Designing a minibinder against a VapC family toxin

The binder covers a mostly helical surface of a type II toxin-antitoxin system VapC family toxin from Paenibacillaceae, where hydrophobic side chains lie among charged and polar ones.

Target sequence: MSRVILDASIWVKILTEEPGTDSAQELVVRLLREKKEIVAPAIMKLEVGSVLRKKWRRKLLDFETLQELWNKFNLLPITYVDLAMLNDSAWKIADQNGLVHLYDAIYLALCDGIEFWTADERLVNSVKESGLYIRLLGEK

The starting design is a 79-residue minibinder that meets this surface mainly with its first two helices.

Starting sequence: SADDDFRAFVARARLLAAALDFQERRDRRRGDPGADPGSRAARIRRRLREDLIEIADGDQFPGASPEQRAEIKREITRR

Computed backbone of the complex, before any changes:
Amino acid sequence: MSRVILDASIWVKILTEEPGTDSAQELVVRLLREKKEIVAPAIMKLEVGSVLRKKWRRKLLDFETLQELWNKFNLLPITYVDLAMLNDSAWKIADQNGLVHLYDAIYLALCDGIEFWTADERLVNSVKESGLYIRLLGEK
Amino acid sequence: SADDDFRAFVARARLLAAALDFQERRDRRRGDPGADPGSRAARIRRRLREDLIEIADGDQFPGASPEQRAEIKREITRR
Repeated sequence: MSRVILDASIWVKILTEEPGTDSAQELVVRLLREKKEIVAPAIMKLEVGSVLRKKWRRKLLDFETLQELWNKFNLLPITYVDLAMLNDSAWKIADQNGLVHLYDAIYLALCDGIEFWTADERLVNSVKESGLYIRLLGEK
Repeated sequence: SADDDFRAFVARARLLAAALDFQERRDRRRGDPGADPGSRAARIRRRLREDLIEIADGDQFPGASPEQRAEIKREITRR
């Protein structure tokens, strides 16, 4: 079964209004057509939740919308990989690529032969020489 | 399994439809150009809903009943 990794930046664009929301929504529909299994590090769920709560506090979405989007997001059949399985690989990847933040490296540890979509151009640029199958939102 | 595949599609379609509904409500409240039915934003949202409906009716989910397909299509269209 073909698998894909989407990080929290992609999901936040799907769920709310940001530059690139259209591209992120088109991406997820394409992945539905291709019947891709969506995989993520376990921390991704909390990352999305934290951003949604922050947007609510900033009055960018009301509480009813926050609750609806969070509840529906929690029902998604995403395969979450335990952080304990990724920690050692993430540390090595951070060293090899000069990454400061282990959370970025956690995604890359999971991205062994699996297509990884992100909206974070900084992350993509940081690892462009690595051979990882990382894709920036908006690219074909 | 075929049942698991359709349930996965339904969960994703429900989430996307809710997100599209939110964006439409927000555009209307703010008076943004996206509130206009002829706008680029409105055309993209319409196309995304049409794509979801096409998938819901497609032969990718042979175990899904007509009733199940109709239910998710109603949720996608807000009717």

None of these binders has been made or tested; all structures and outcomes are computed. Each mutant is built from the running best and compared with it, beginning with the starting design. Substitutions are always in the binder.

1. Problem: Say we engineer Ile44Val into the binder. Is the prediction a gain, a loss or no real change in binding? Solution: No real change is predicted. Ile44, in helix 2, rests against target Asp22, which the shorter valine only grazes. This contact between a hydrocarbon and an acidic residue seems to contribute little. The starting design remains the running best.

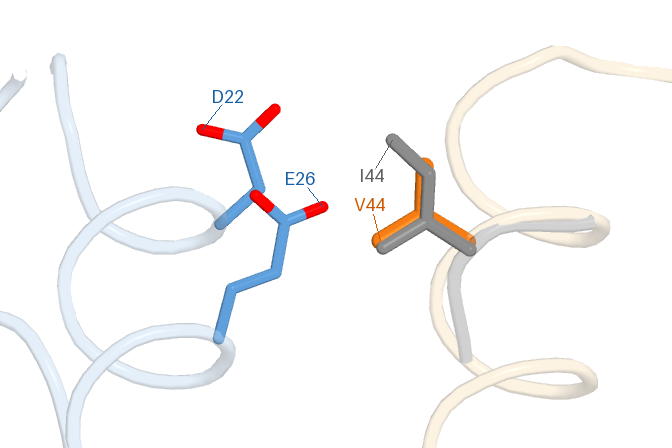
Ile44Val beside target Asp22 and Glu26, with the old side chain gray, the new one orange and target residues blue. Throughout, dashed lines are the polar contacts of just the one model drawn; the discussion ignores those that don't recur across predictions.

2. Problem: Is the predicted effect of Leu16Phe with Gln60Glu on affinity enhancing, neutral or detrimental? Solution: Strongly detrimental, by prediction. Leu16, in helix 1, touches target Gln25, while phenylalanine also reaches Ile14, Val28 and Val29. Loop residue 60 keeps its contacts with target Lys35. Elsewhere, binder Gln23 and Arg25 lose hydrogen bonds to the target's Thr16 backbone and Thr65, and binder Leu48 leaves target Glu26. The ring may wedge the helices out of place, though neither substitution is tested alone. Both are dropped.

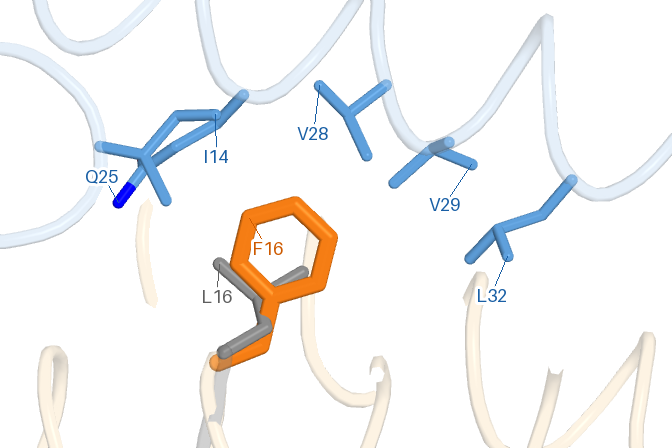
Leu16Phe among target Ile14, Gln25, Val28, Val29 and Leu32.

3. Problem: Is the Ala8Thr mutant predicted to bind more tightly than the running best? Solution: No, about as tightly in the model. Either side chain at this helix 1 position lies against target Pro77, and binder Arg26 picks up a contact with target Leu60. There appears to be room for threonine but no reward, so alanine stays.

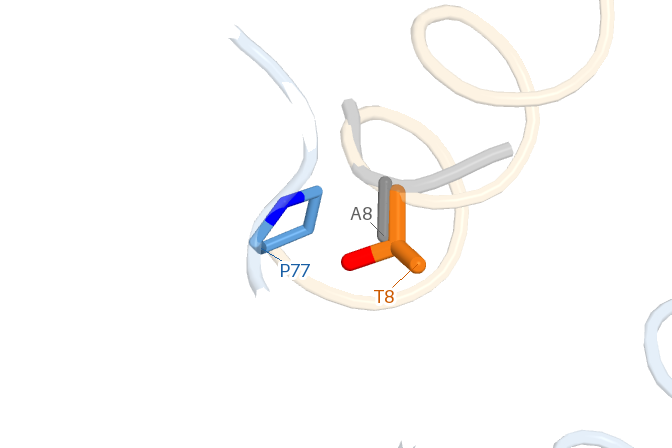
Ala8Thr next to target Pro77.

4. Problem: Is the target expected to be bound less tightly after Leu20Gly? Solution: Yes, far less tightly in the prediction. Leu20, in helix 1, only brushes target Gln25, yet the mutant cannot be placed reliably on the target. So slight a contact does not explain this. Leucine may support the binder's own fold, and flexible glycine tends to destabilize helices. Leu20 stays.

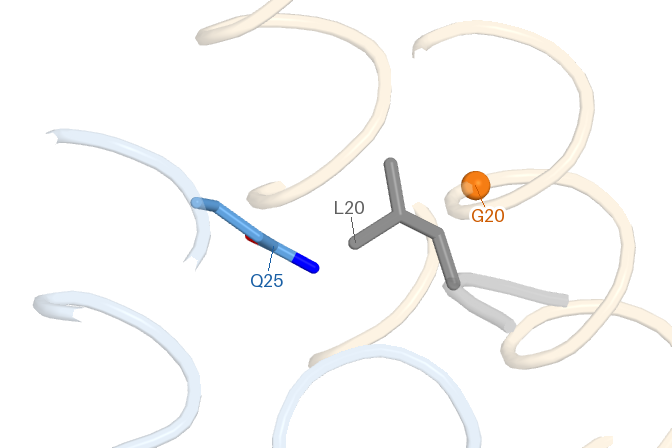
Leu20Gly near target Gln25.

5. Problem: Relative to the running best, is the mutant with Leu16Met and Leu20Lys a tighter or looser predicted binder? Solution: Much looser, as computed. Both leucines lie by target Gln25, but the mutant has no dependable binding arrangement from which to read new contacts. Losing Leu20 again may be enough, although methionine could share the responsibility. Neither substitution is kept.

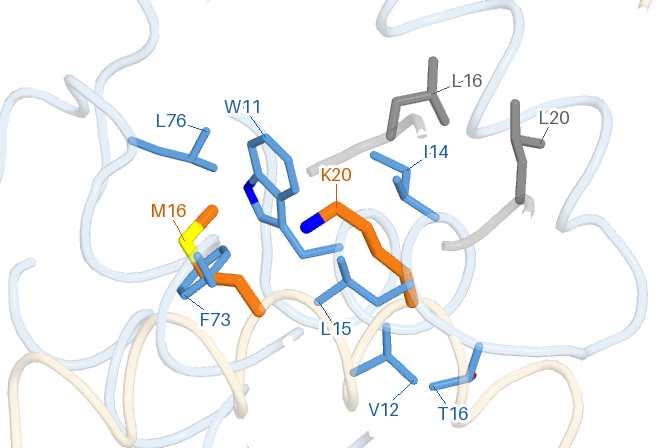
Leu16Met and Leu20Lys, laid onto the earlier design's pose, with target residues including Trp11, Ile14, Leu15 and Phe73.

6. Problem: Is the mutant with Phe22Trp and Asp51Glu modelled as a stronger or weaker binder than the running best? Solution: Stronger, in the model. Like phenylalanine, Trp22 in helix 1 lies against target Thr16, Leu61 and Thr65. Like aspartate, Glu51 in helix 2 touches target Val29 and forms a salt bridge with Arg33. Binder Arg45 gains a salt bridge to target Glu17, while binder Arg25 loses its hydrogen bond to Thr65. A broader ring may cover its patch better, or a longer acid reach its partner more easily; the credit cannot be divided. This mutant becomes the running best.

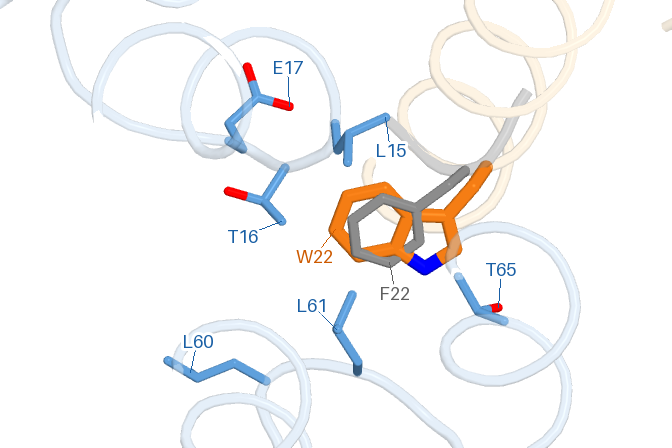
Phe22Trp with target residues including Thr16, Glu17, Leu61 and Thr65.

7. Problem: Suppose we introduce Glu51Met. Should we expect a gain, a loss or no real change in binding? Solution: A loss is predicted. Methionine preserves the contact with target Val29, which binder Leu52 now also touches, but it cannot form the salt bridge with target Arg33. The charge pair apparently matters more than added hydrophobic contact, so Glu51 stays.

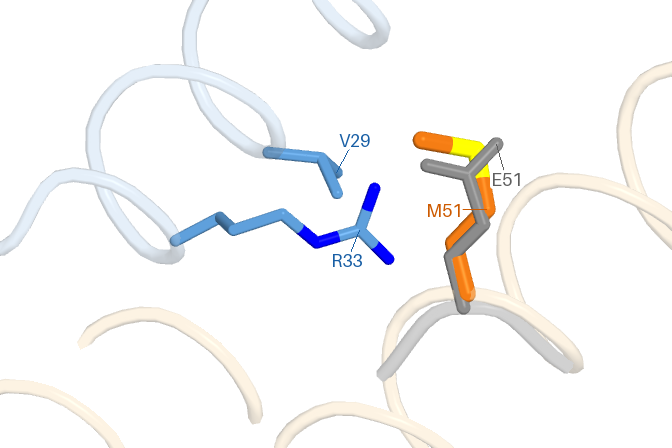
Glu51Met beside target Val29 and Arg33.

8. Problem: Classify the computed effect of Leu48Ala on affinity: enhancing, neutral or detrimental? Solution: Severely detrimental, as computed. Leu48, in helix 2, spans target Gln25, Glu26 and Val29, whereas alanine makes no lasting contact. Binder Leu16 also loses Gln25, and binder Gln23 moves its hydrogen bond from the backbone of target Thr16 to that of Ile14. Leucine's bulk probably helps seat both helices, and it is retained.

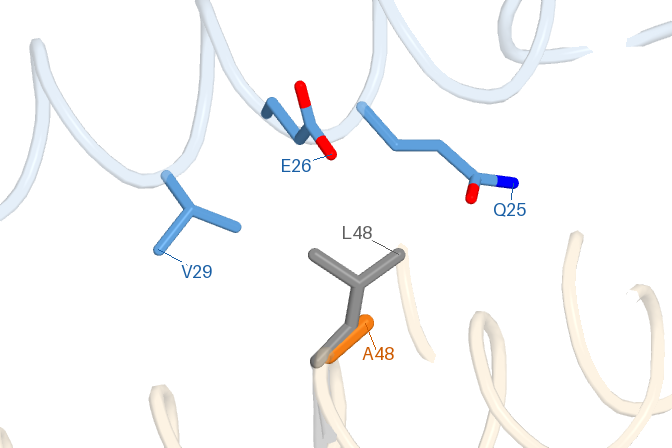
Leu48Ala opposite target Gln25, Glu26 and Val29.

9. Problem: Does the model have the mutant with Arg30Tyr and Arg40Glu binding more tightly than the running best? Solution: No, predicted binding is about equal. Arg30, in helix 1, skims target Lys59, and Arg40, in helix 2, forms a salt bridge with target Asp22. Neither replacement holds a target contact, and binder Arg26 comes away from target Glu17. The Asp22 bridge thus looks dispensable, perhaps because water competes for it. The running best is unchanged.

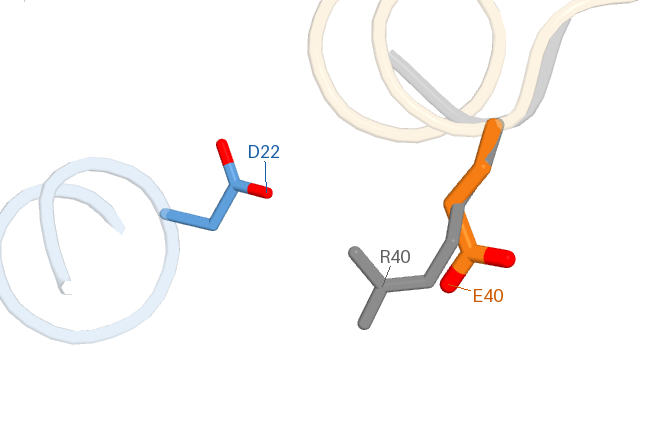
Arg40Glu near target Asp22.

10. Problem: Will predicted binding be less tight after Gln23Val and Leu48Val? Solution: Yes, the model makes it much less tight. Gln23, in helix 1, hydrogen bonds to the target's Thr16 backbone and Gln25; valine has no polar group to do so and simply touches Glu17. Val48 keeps target Val29 but falls short of Gln25 and Glu26. The salt bridges from binder Arg45 to target Glu17 and binder Glu51 to target Arg33 also disappear. Shortening residue 48 could account for much of this, as with alanine, so the cost of losing Gln23 is uncertain. Both substitutions are discarded.

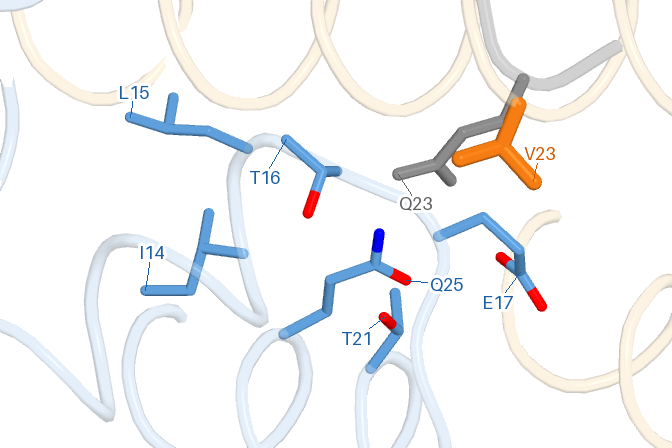
Gln23Val with target residues including Thr16, Glu17 and Gln25.

11. Problem: Do Ala11Gly and Glu54Ala together give a tighter or looser predicted binder than the running best? Solution: Looser, by prediction. Ala11, in helix 1, sits against target Leu76, which glycine scarcely reaches. In helix 2, Ala54 gives up glutamate's salt bridge with target Arg33. Binder Ala8 also loses target Pro77, and binder Arg45 its bridge to target Glu17. Either the missing methyl group or the missing charge could be responsible, and neither substitution is carried forward.

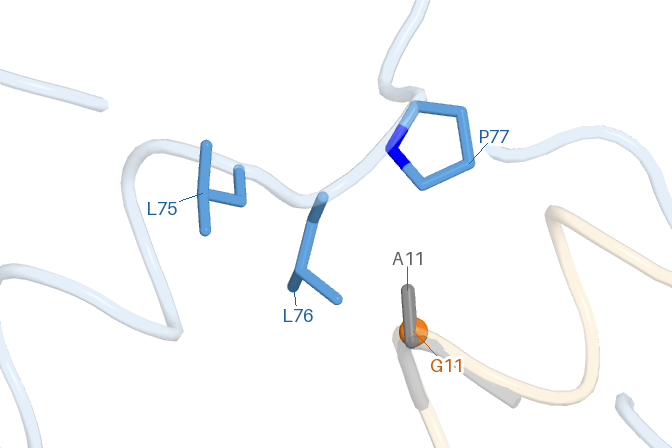
Ala11Gly beside target Leu75, Leu76 and Pro77.

12. Problem: Is the mutant with Arg14Trp and Ile44Glu expected to be a stronger or weaker binder than the running best? Solution: It is predicted to be far weaker. Arg14, in helix 1, lies along target Lys72, and Ile44 against target Asp22, but the mutant's position on the target is uncertain. A rigid ring might fit poorly by Lys72, or Glu44 might be repelled by Asp22, although an acid at position 40 is tolerated. The cause is unresolved, and the running best stands.

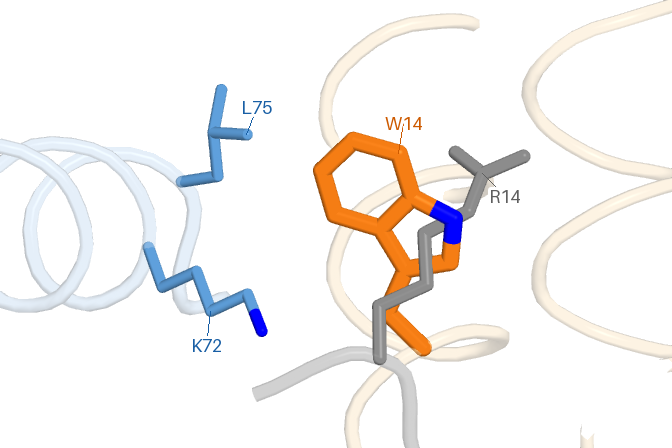
Arg14Trp beside target Lys72 and Leu75.

13. Problem: Say we build Leu20Glu and Phe61Asn into the binder. Is a gain, a loss or no real change in binding predicted? Solution: A large predicted loss. Leu20 and the loop residue Phe61 make only glancing contact with target Gln25 and Lys35, respectively, yet no trustworthy complex emerges. Glycine, lysine and glutamate at position 20 all accompany this result, suggesting a structural role for leucine, though only glycine is tested alone. Leu20 and Phe61 stay.

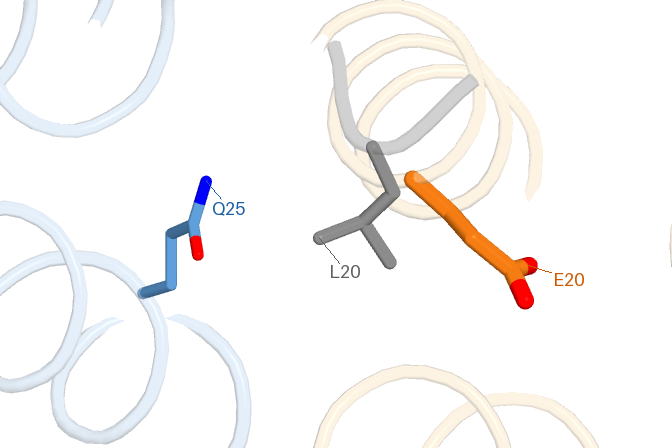
Leu20Glu, laid onto the earlier design's pose, near target Gln25.

14. Problem: How should the modelled effect of Arg12Leu on affinity be classed: enhancing, neutral or detrimental? Solution: Enhancing, in the model. Arg12, in helix 1, lies against target Leu32, Ile38 and Leu76 and hydrogen bonds to the Lys36 backbone. Leucine gives up that bond and Ile38, keeps Leu32 and Leu76, and adds Trp11 and Val28. Binder Leu15 loses target Trp11, and binder Gln60 a hydrogen bond to the target's Arg33 backbone. This hydrophobic pocket probably suits leucine because no charge has to be drawn out of water to fill it. The mutant becomes the running best.

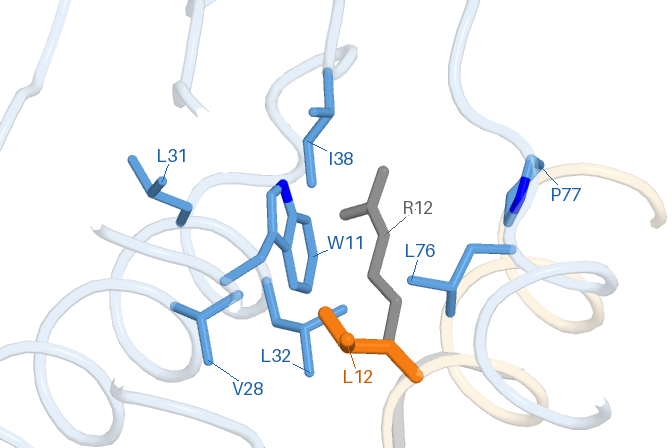
Arg12Leu with target residues including Trp11, Val28, Leu32, Ile38 and Leu76.

15. Problem: Is the mutant with Ala11Val and Leu15Ile computed to bind more tightly than the running best? Solution: No, far less tightly, as computed. Binder Leu15, in helix 1, nestles among target Leu15, Leu69, Lys72, Phe73 and Leu76; isoleucine keeps only Lys72 and Leu76. Val11 trades target Leu76 for Leu75 and Pro77. Binder Arg14 and Ala18 lose target Lys72 and Glu68, respectively, although binder Leu52 gains target Val29. Both new side chains branch close to the backbone, and either may keep the helix from settling. Neither is kept.

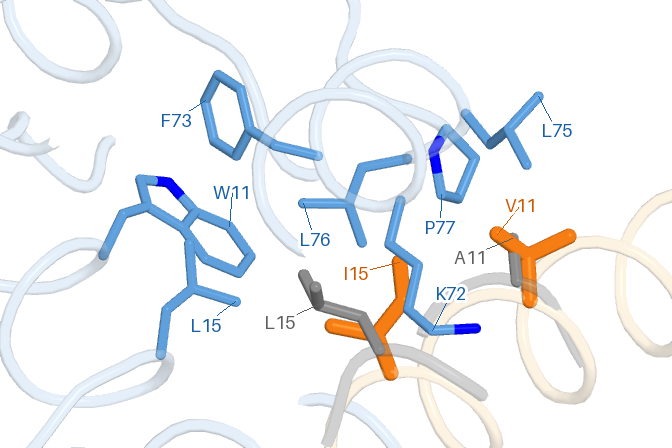
Leu15Ile and Ala11Val with target residues including Leu15, Lys72, Phe73, Leu76 and Pro77.

16. Problem: Is the target predicted to be held less tightly after Asp5Glu? Solution: No, about equally tightly in the prediction. Either acid, early in helix 1, forms a salt bridge with target Lys35. Glutamate rests against target Met1 instead of Lys35, and binder Gln60 regains its hydrogen bond to the target's Arg33 backbone. Length seems unimportant here, and Asp5 stays.

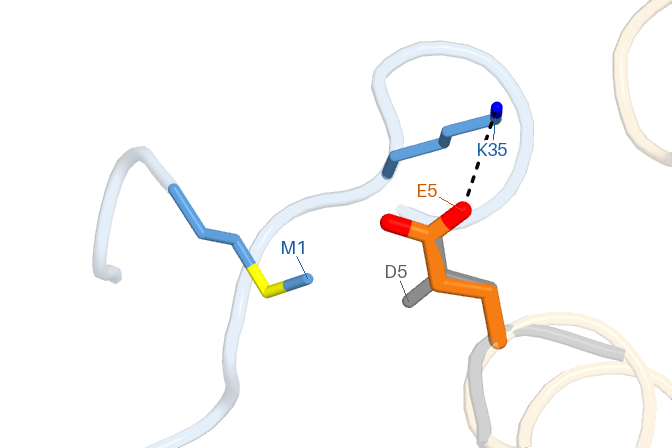
Asp5Glu near target Met1 and Lys35.

The best design overall is mutant 14, which carries Arg12Leu, Phe22Trp and Asp51Glu. It is predicted to bind far better than the starting design, with a confidently modelled interface.

Final sequence: SADDDFRAFVALARLLAAALDWQERRDRRRGDPGADPGSRAARIRRRLREELIEIADGDQFPGASPEQRAEIKREITRR

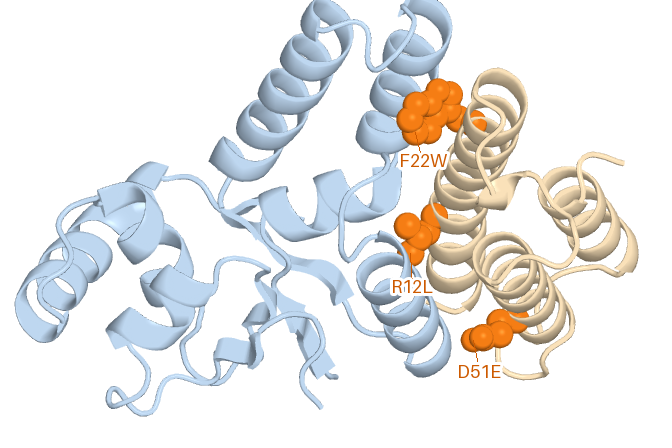
The whole final complex, with the target pale blue, the binder pale orange and the side chains that differ from the start as orange spheres.

The predictions favor a hydrophobic center with charge pairs around it. They favor leucine at binder position 12, against target Trp11, Val28, Leu32 and Leu76, and at position 48, across target Gln25, Glu26 and Val29. Binder Leu15 by target Phe73 and Ala11 by target Leu76 look worth preserving, as do binder Leu16 and the hydrogen-bonding Gln23, although these are changed only in pairs. Target Arg33 calls for an acid at position 51, and perhaps at 54. Tryptophan at 22, over target Leu61 and Thr65, is favored in combination with Glu51. Positions 5, 8 and 44 tolerate conservative substitutions, and the arginines at 30 and 40 appear optional.

The predictions argue against a charge in the pocket at position 12, a shorter side chain at 48, a neutral one at 51, and early-branching side chains at 11 and 15 together. They also argue against replacing Leu20, however little of the target it touches.